# Mutating an antibody Fv against the nickel chaperone HypA

The target is the hydrogenase maturation nickel metallochaperone HypA from Atribacterota, possibly a single domain of it: MHELRLVREVFEDLLRRGEAEGLQRITRVYLRMGDFTEIDPEVLRYFFTEESRGTILEGAELVIEHSPLRELRLLSFEGE

The starting antibody Fv is: VH: EVQLQQSGAELVKPGASVKLSCTASGFNIRNLVLHWVKQRPEQGLEWIGRIAFRNGKTKYDPKFQGKATITADTSSNTAYLQLSSLTSEDTAVYYCARLFLDNYWGQGTTLTVSS VL: DIVLTQSQKFMSTSVGDRVSVTCKASQNVKKYLAWYQQKPGQSPKALIYSPTLYDSGVPDRFTGSGSGTDFTLTISNVQSEDLAEYFCQQLYNEFYTFGGGTKLEIK

The predicted pose of the binder on its target:
Amino acid sequence: MHELRLVREVFEDLLRRGEAEGLQRITRVYLRMGDFTEIDPEVLRYFFTEESRGTILEGAELVIEHSPLRELRLLSFEGE
Amino acid sequence: EVQLQQSGAELVKPGASVKLSCTASGFNIRNLVLHWVKQRPEQGLEWIGRIAFRNGKTKYDPKFQGKATITADTSSNTAYLQLSSLTSEDTAVYYCARLFLDNYWGQGTTLTVSS
Amino acid sequence: DIVLTQSQKFMSTSVGDRVSVTCKASQNVKKYLAWYQQKPGQSPKALIYSPTLYDSGVPDRFTGSGSGTDFTLTISNVQSEDLAEYFCQQLYNEFYTFGGGTKLEIK
Repeated sequence: MHELRLVREVFEDLLRRGEAEGLQRITRVYLRMGDFTEIDPEVLRYFFTEESRGTILEGAELVIEHSPLRELRLLSFEGE
Repeated sequence: EVQLQQSGAELVKPGASVKLSCTASGFNIRNLVLHWVKQRPEQGLEWIGRIAFRNGKTKYDPKFQGKATITADTSSNTAYLQLSSLTSEDTAVYYCARLFLDNYWGQGTTLTVSS
Repeated sequence: DIVLTQSQKFMSTSVGDRVSVTCKASQNVKKYLAWYQQKPGQSPKALIYSPTLYDSGVPDRFTGSGSGTDFTLTISNVQSEDLAEYFCQQLYNEFYTFGGGTKLEIK
């Protein structure tokens, strides 16, 4: 499985939801992340930071909690 | 069903300027960030810079400061690469692209700078 | 300024063989390096963000390895459709430097 696809899907979901809510920016994102072989929280934060440049997600803080399941799940987000 | 459609080949003289275009479709324009990349057969690929459609903010590789100017027109979903004071070193194929997780490249525009 | 050097400018191999394309960074880029494939007449296509495959369309015979300054793209069981030029790209800083490329011929 290509674990970067999961990161892309979460990122796209956030952009879609933030636009649907009419947000000017998203300031904080809450994620639940299990154990993977290719990605970890550090890699996730890196790709998220780079991909968010120029979007409503730029500068958003990622709050990542551990999951006992092999998942990457968007829990909630905050914005203005 | 995304597409990055680039303008056609250009043949220009040294000292002139040229403006290349890249029109995006199938993207969320408000969150679109486009990159420009130069390719020469002997030099490989060189990142030129990027532009965010949301606010027009750019970033350039220092080697292209003063040579390249990147702009965008959100009403036409089009980004532009302007190259000034052309020399033979500017002869290349120029790509517009999305990089990182949403990786997609235009077809390229050949620029030939010749006397 | 991060410089990526692909010292192999040209390589020739045969179908079924194993080849390794190398990329050396002028400074530590951790694991943030990508590999691209460009077939004749086509635009570049992302293969790998080291060590992971970009998407499921990339054959498992492509693998990326390395960290820090020394990186390798390995193609196992080379196929005729792997005839292409291969580029590395650093993703460590916002200038996204590319290597000079390695052309692979299949005989």

Binder residues carry the prefix H: for the heavy chain or L: for the light chain, while target residues have none. Numbering runs sequentially along each chain and follows no antibody scheme. All structures and binding effects here are computed, not measured.

The site spans two target helices and neighboring loops. One helix presents L4, V7, R8, F11, E12, L15 and E19, and the other V43, Y46, F47, E50 and E51, followed by a loop from R53 to I56. CDR-H3 reaches both helices, CDR-H1 and CDR-H2 meet the loop, and the light chain lies along Y46 and F47. Each step is compared with the parent sequence, the best design up to that point.

## CDR-H3 and the light-chain loops

The first step, H:F100->R, is predicted to weaken binding. The phenylalanine in CDR-H3 rests against E50, and arginine might seem a natural partner for that acid, but the variant cannot be placed reliably on the target. The ring may supply a shape that a flexible, charged chain cannot.

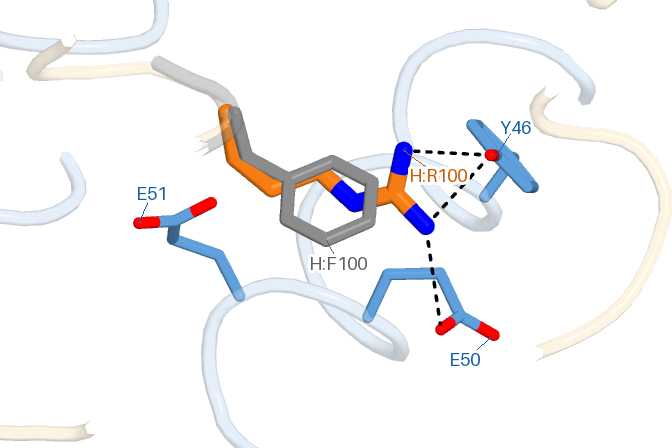
H:F100->R beside Y46, E50 and E51, with the old side chain in gray, the new one in orange and target residues in blue. These views use one predicted model apiece and draw its polar contacts as dashes; the text goes by what most predictions agree on, which may be fewer bonds.

L:S56->D leaves the ranking essentially unchanged. This CDR-L2 serine only grazes the target's histidine H2, and aspartate finds no lasting partner. H:R54 picks up packing on T55 elsewhere, but the parent sequence stays.

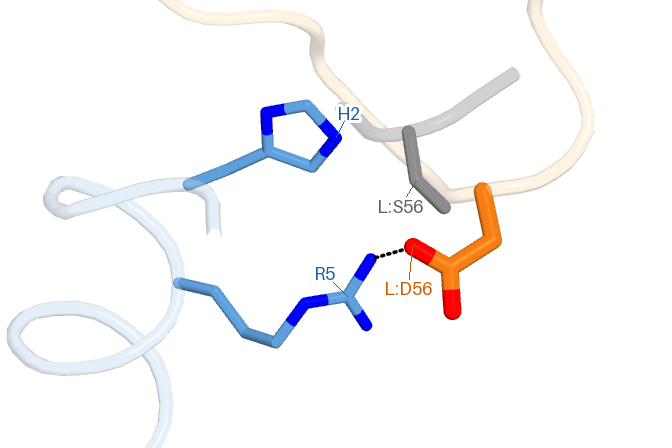
L:S56->D with target residues H2 and R5.

With L:E94->L, the design ranks worse. In CDR-L3, the glutamate lies against R53 and forms a salt bridge with it, whereas the leucine variant has no dependable modelled pose. Either the lost charge or the added hydrophobic group could be responsible.

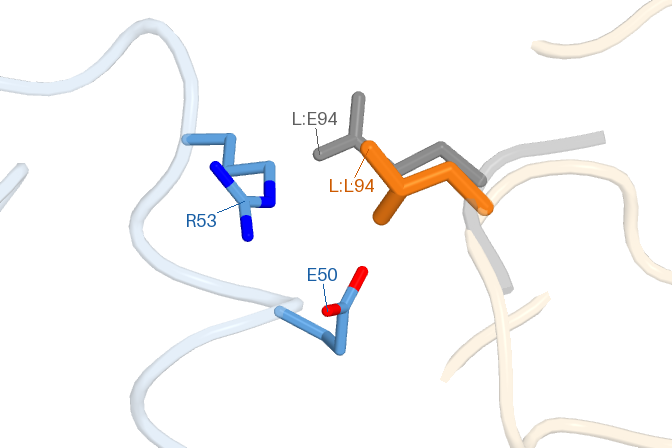
L:E94->L near target E50 and R53.

L:S56->Q makes no appreciable difference to predicted binding. Glutamine reaches far enough to hydrogen-bond to R5, replacing the serine's faint contact with histidine H2. A bond at the rim probably gains little over the bonds both partners can make with water.

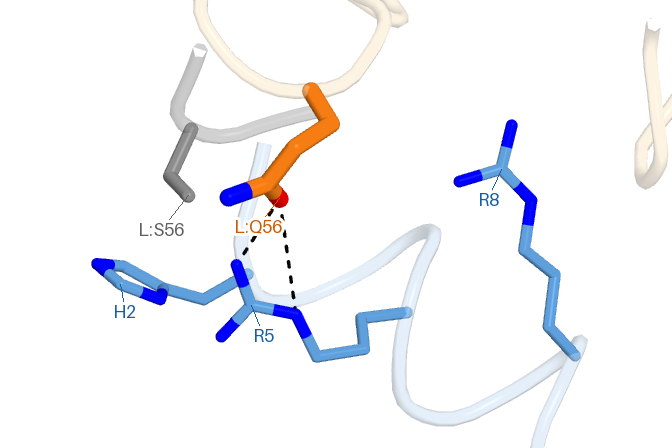
L:S56->Q with target residues H2, R5 and R8.

L:L91->M also ranks level with the parent sequence. This CDR-L3 position hydrogen-bonds to Y46 through its backbone, and methionine keeps that bond while adding packing on the same tyrosine. The extra contact brings no evident benefit, so leucine stays.

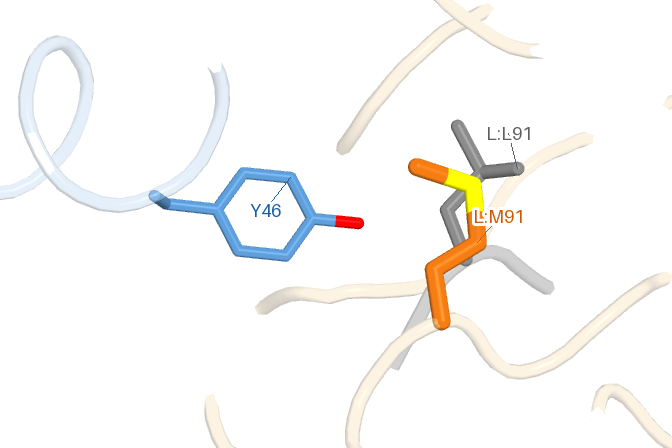
L:L91->M against target Y46.

Binding is predicted to weaken with L:L53->I. The CDR-L2 leucine hardly reaches histidine H2, yet its isomer leaves the complex without a trustworthy pose. The contacts do not explain this, although branching closer to the backbone might disturb the loop.

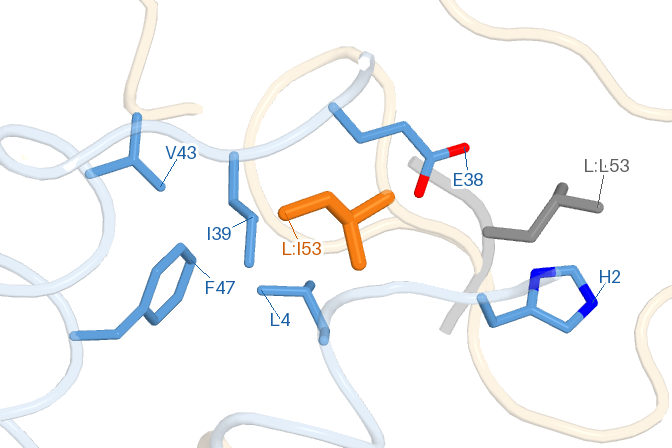
L:L53->I, overlaid on the parent's pose, with target H2, L4, E38, I39, V43 and F47.

## The R8 helix and the light-chain flank

H:D102->F is predicted to strengthen binding. The CDR-H3 aspartate sits close to E12, acid against acid, while phenylalanine packs on R8, F11, E12 and E51. The likely benefit is twofold: a repulsion disappears, and a ring covers F11 and the carbon stems of the charged residues.

Around it, L:D55 gains a salt bridge with R8, L:L53 packs on target L4, and L:L91 packs on F47. H:R98 loses its salt bridge with E51 and H:F100 its packing on E50. This variant becomes the parent sequence.

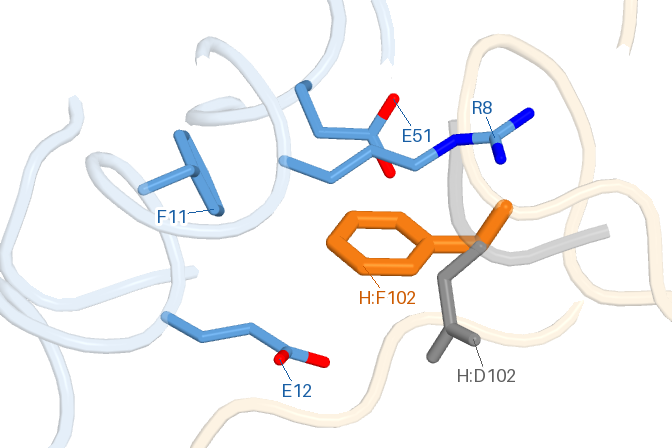
H:D102->F among target R8, F11, E12 and E51.

The ranking hardly moves for L:Y92->S. The CDR-L3 tyrosine makes a backbone hydrogen bond to Y46, which serine only brushes, and L:K31 stops packing on V43. These contacts appear to contribute little, but nothing is gained and tyrosine is kept.

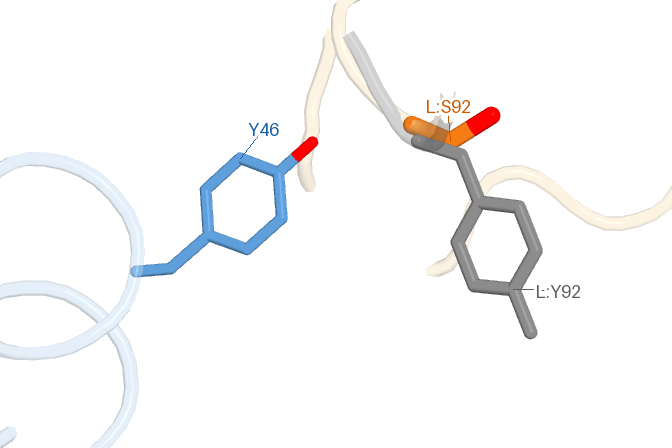
L:Y92->S next to target Y46.

L:S56->K has no clear effect on predicted binding either. Neither serine nor lysine holds a persistent contact in this background, so the new charge has nothing to act on.

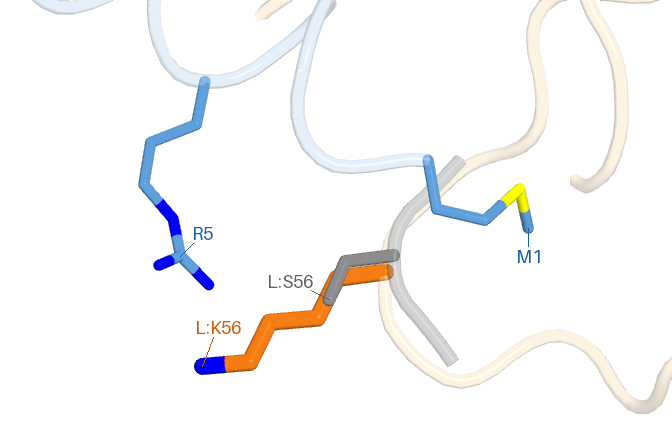
L:S56->K with target M1 and R5.

The next step, L:Y49->M, ranks better. The framework tyrosine just before CDR-L2 packs on target L4 and F47. Methionine keeps only the F47 contact, while L:Y32 now reaches F47 too. A slimmer, flexible side chain may let the light chain settle more comfortably around this hydrophobic patch, and the mutation is carried forward.

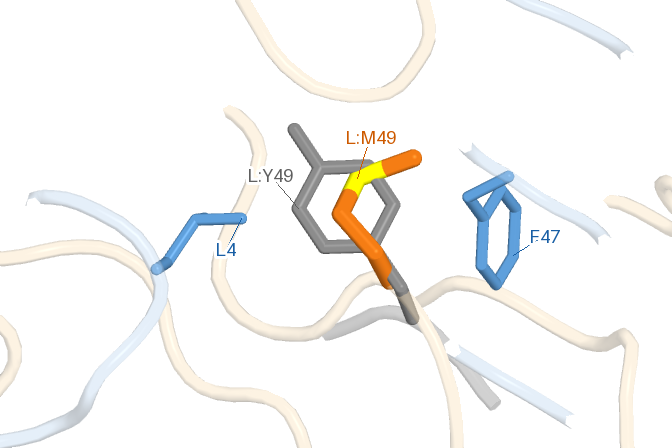
L:Y49->M beside target L4 and F47.

## Around Y46, F47 and R53

Together, H:L101->Y/L:E94->I are predicted to weaken binding. Tyrosine preserves the leucine's packing on target L4, F47 and E51 and its backbone bonds to R8 and E51, and adds V7. Isoleucine gives up the glutamate's contacts with R53. Elsewhere, L:K30 gains a salt bridge with E42, but L:L53 loses target L4 and I39. The result echoes the earlier leucine at L:94, though crowding by the tyrosine could equally be the cause.

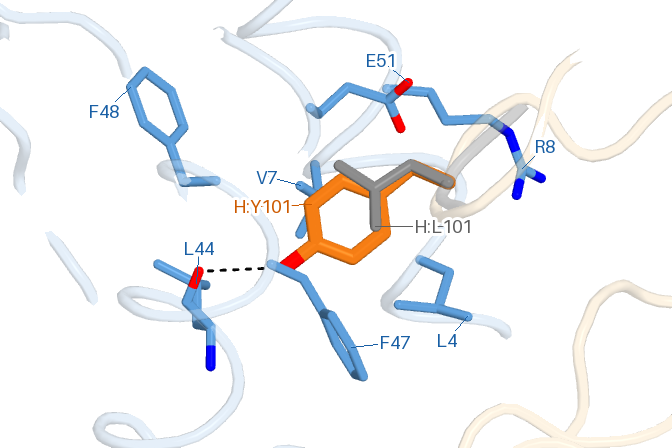
H:L101->Y, one of the paired mutations, among target L4, V7, R8, L44, F47, F48 and E51.

H:F100->Y/L:Y32->W ranks worse than the parent sequence. At H:100, light contact with E50 and E51 becomes packing on F47 and E50. In CDR-L1, tryptophan packs on E42, V43 and Y46 but lacks the tyrosine's hydrogen bond to E42 and its F47 contact. Also lost are the H:R54 salt bridge with E19, L:L53 packing on I39 and the L:Y92 bond to Y46. Larger rings may displace their neighbors, but neither mutation can be blamed alone.

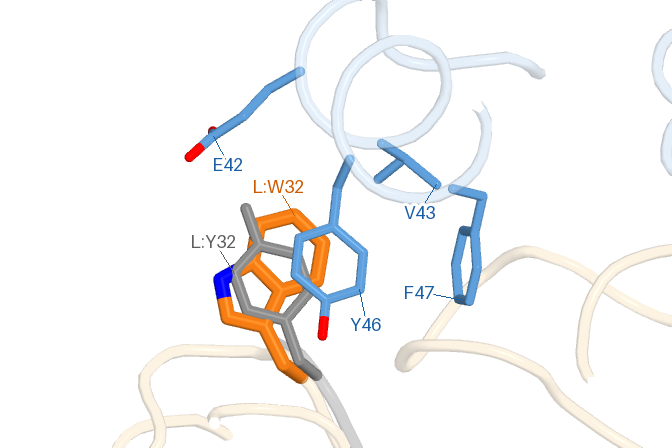
L:Y32->W, one of the paired mutations, with target E42, V43, Y46 and F47.

Predicted binding holds steady with L:E94->Q. Glutamine still lies against R53 but cannot form the salt bridge, and H:R54 loses its bond to the Q24 backbone. The charge pair therefore looks dispensable, which suggests that leucine's earlier problem was its hydrophobicity or shape. Glutamate remains in the parent sequence.

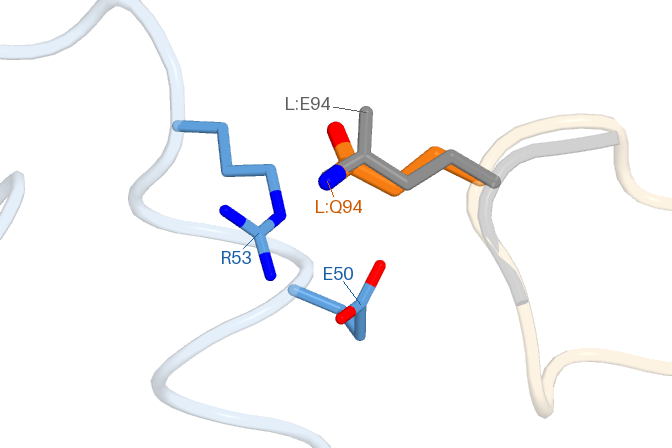
L:E94->Q near target E50 and R53.

For L:L91->R, the prediction is weaker binding. The backbone bond to Y46 survives, but packing on F47 does not. L:Y32 also loses F47 and L:Y92 its bond to Y46, while H:L101 gains R8 and F11. Since methionine was tolerated here, this aromatic surface seems to prefer a nonpolar neighbor to a charged one.

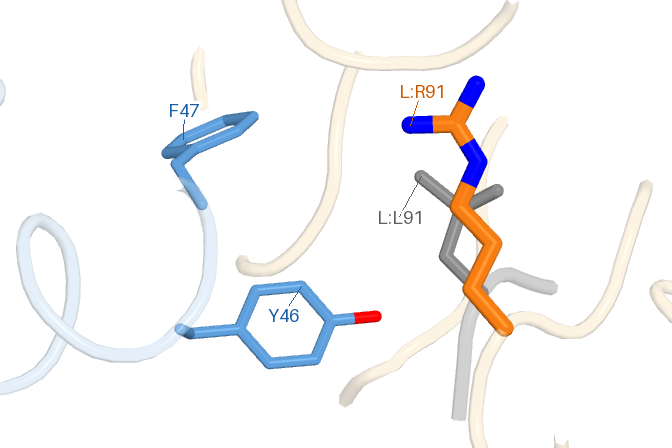
L:L91->R against target Y46 and F47.

## CDR-H1 and the edges of the site

H:N31->Q ranks better and becomes the parent sequence. In CDR-H1, both amides touch L15 and hydrogen-bond to E19 and the I56 backbone, but glutamine packs on E19 and I56 in place of T55. H:N28 gains a hydrogen bond to E19 and H:R98 a salt bridge with E12, while H:R54 loses its salt bridge with E19. The extra methylene plausibly improves the fit without sacrificing the polar bonds.

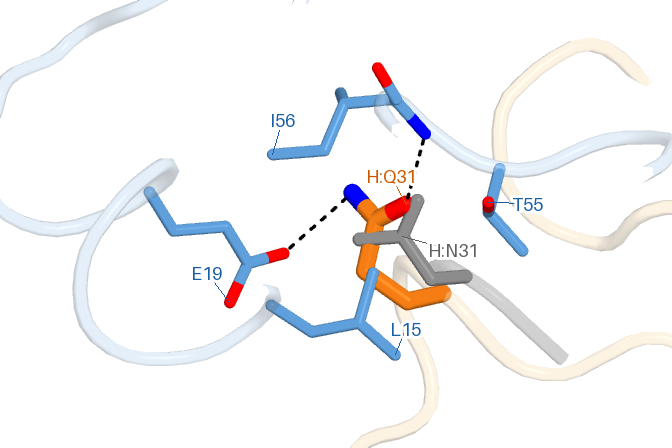
H:N31->Q with target L15, E19, T55 and I56.

The pair H:N103->K/L:E94->K is predicted to strengthen binding. In CDR-H3, the asparagine has no regular partner and its replacement only skims R8. The lysine at L:94 drops the packing and salt bridge with R53 and makes no stable contact of its own.

New packing joins H:Q31 to T55, H:F100 to F47 and H:L101 to R8, while H:R50 loses R53, H:L101 loses target L4 and L:Y32 loses F47. These contacts offer no clear explanation. Added positive charge may suit the acid-rich site, but the two contributions cannot be separated. Both mutations are carried forward.

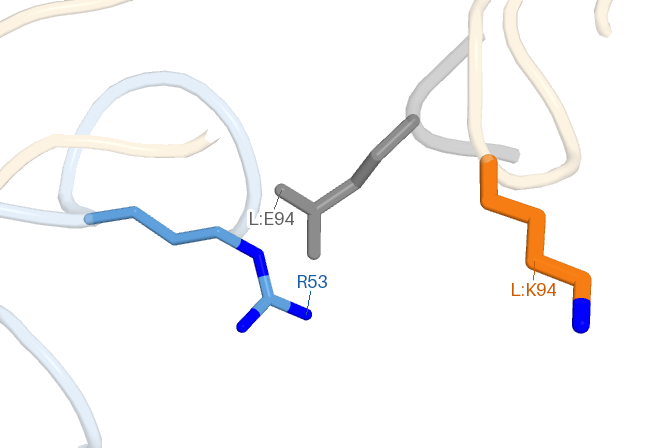
L:E94->K, one of the paired mutations, near target R53.

L:Y96->K ranks far worse. The CDR-L3 tyrosine is now only in marginal contact with E50, and lysine forms a salt bridge with it, but L:Y32 loses V43 and L:L53 loses I39. This position commonly lies where the heavy and light domains meet, so the ring may support the binding surface in a way that a salt bridge cannot make up for.

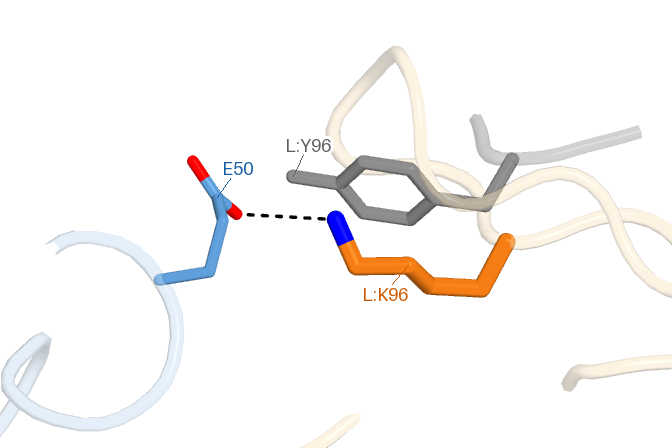
L:Y96->K beside target E50.

L:S56->I ranks about the same as the parent sequence. Isoleucine trades fleeting contacts with M1 and R8 for packing on R5. Like the acid, amide and base tried here, a hydrophobic side chain makes little difference, and serine stays.

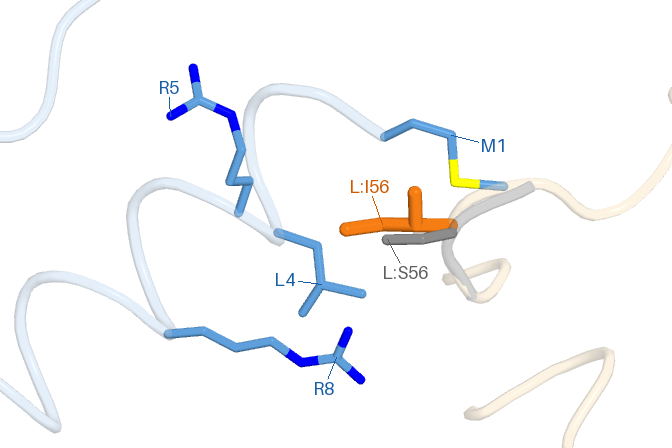
L:S56->I with target M1, L4, R5 and R8.

## What HypA wants from a binder

The best design combines H:N31->Q/H:D102->F/H:N103->K/L:Y49->M/L:E94->K. It ranks far better than the starting Fv, and its interface is predicted with confidence.

Its sequence is: VH: EVQLQQSGAELVKPGASVKLSCTASGFNIRQLVLHWVKQRPEQGLEWIGRIAFRNGKTKYDPKFQGKATITADTSSNTAYLQLSSLTSEDTAVYYCARLFLFKYWGQGTTLTVSS VL: DIVLTQSQKFMSTSVGDRVSVTCKASQNVKKYLAWYQQKPGQSPKALIMSPTLYDSGVPDRFTGSGSGTDFTLTISNVQSEDLAEYFCQQLYNKFYTFGGGTKLEIK

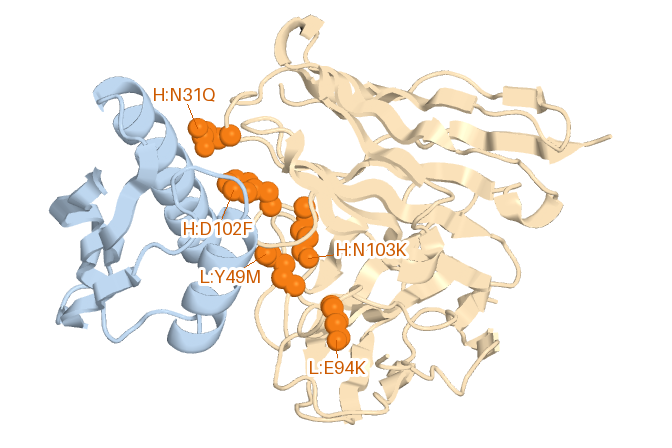
The whole final complex, with the target in pale blue, the binder in pale orange and the side chains that differ from the start as orange spheres.

The predictions favor a hydrophobic CDR-H3 across the two helices. H:F100, H:L101 and H:F102 together cover V7, R8, F11, F47, E50 and E51, anchored by backbone bonds to R8 and E51. At H:102, facing F11 and E12, an aromatic ring is preferred to an acid.

On the light-chain side, the models favor nonpolar residues of moderate size around target L4, I39 and F47: methionine at L:49, leucine at L:53, and leucine or methionine at L:91. In the best design, L:M49 rests on target L4, and L:Y32 covers V43 and Y46. At the heavy-chain edge, glutamine at H:31 is favored for bridging E19 and the I56 backbone. Salt bridges from H:R98 to E51, L:D55 to R8 and L:K31 to D40 complete the modelled interface, though none is tested directly. L:94 appears to suit polar residues of either charge or none, and L:56 is indifferent to every substitution tried.

The predictions argue against placing a positive charge at H:100, L:91 or L:96, even where an acid lies within reach. They also disfavor isoleucine at L:53, leucine at L:94 and the joint enlargement of the rings at H:100 and L:32. On this surface, a snug fit appears to matter more than one extra salt bridge or hydrogen bond.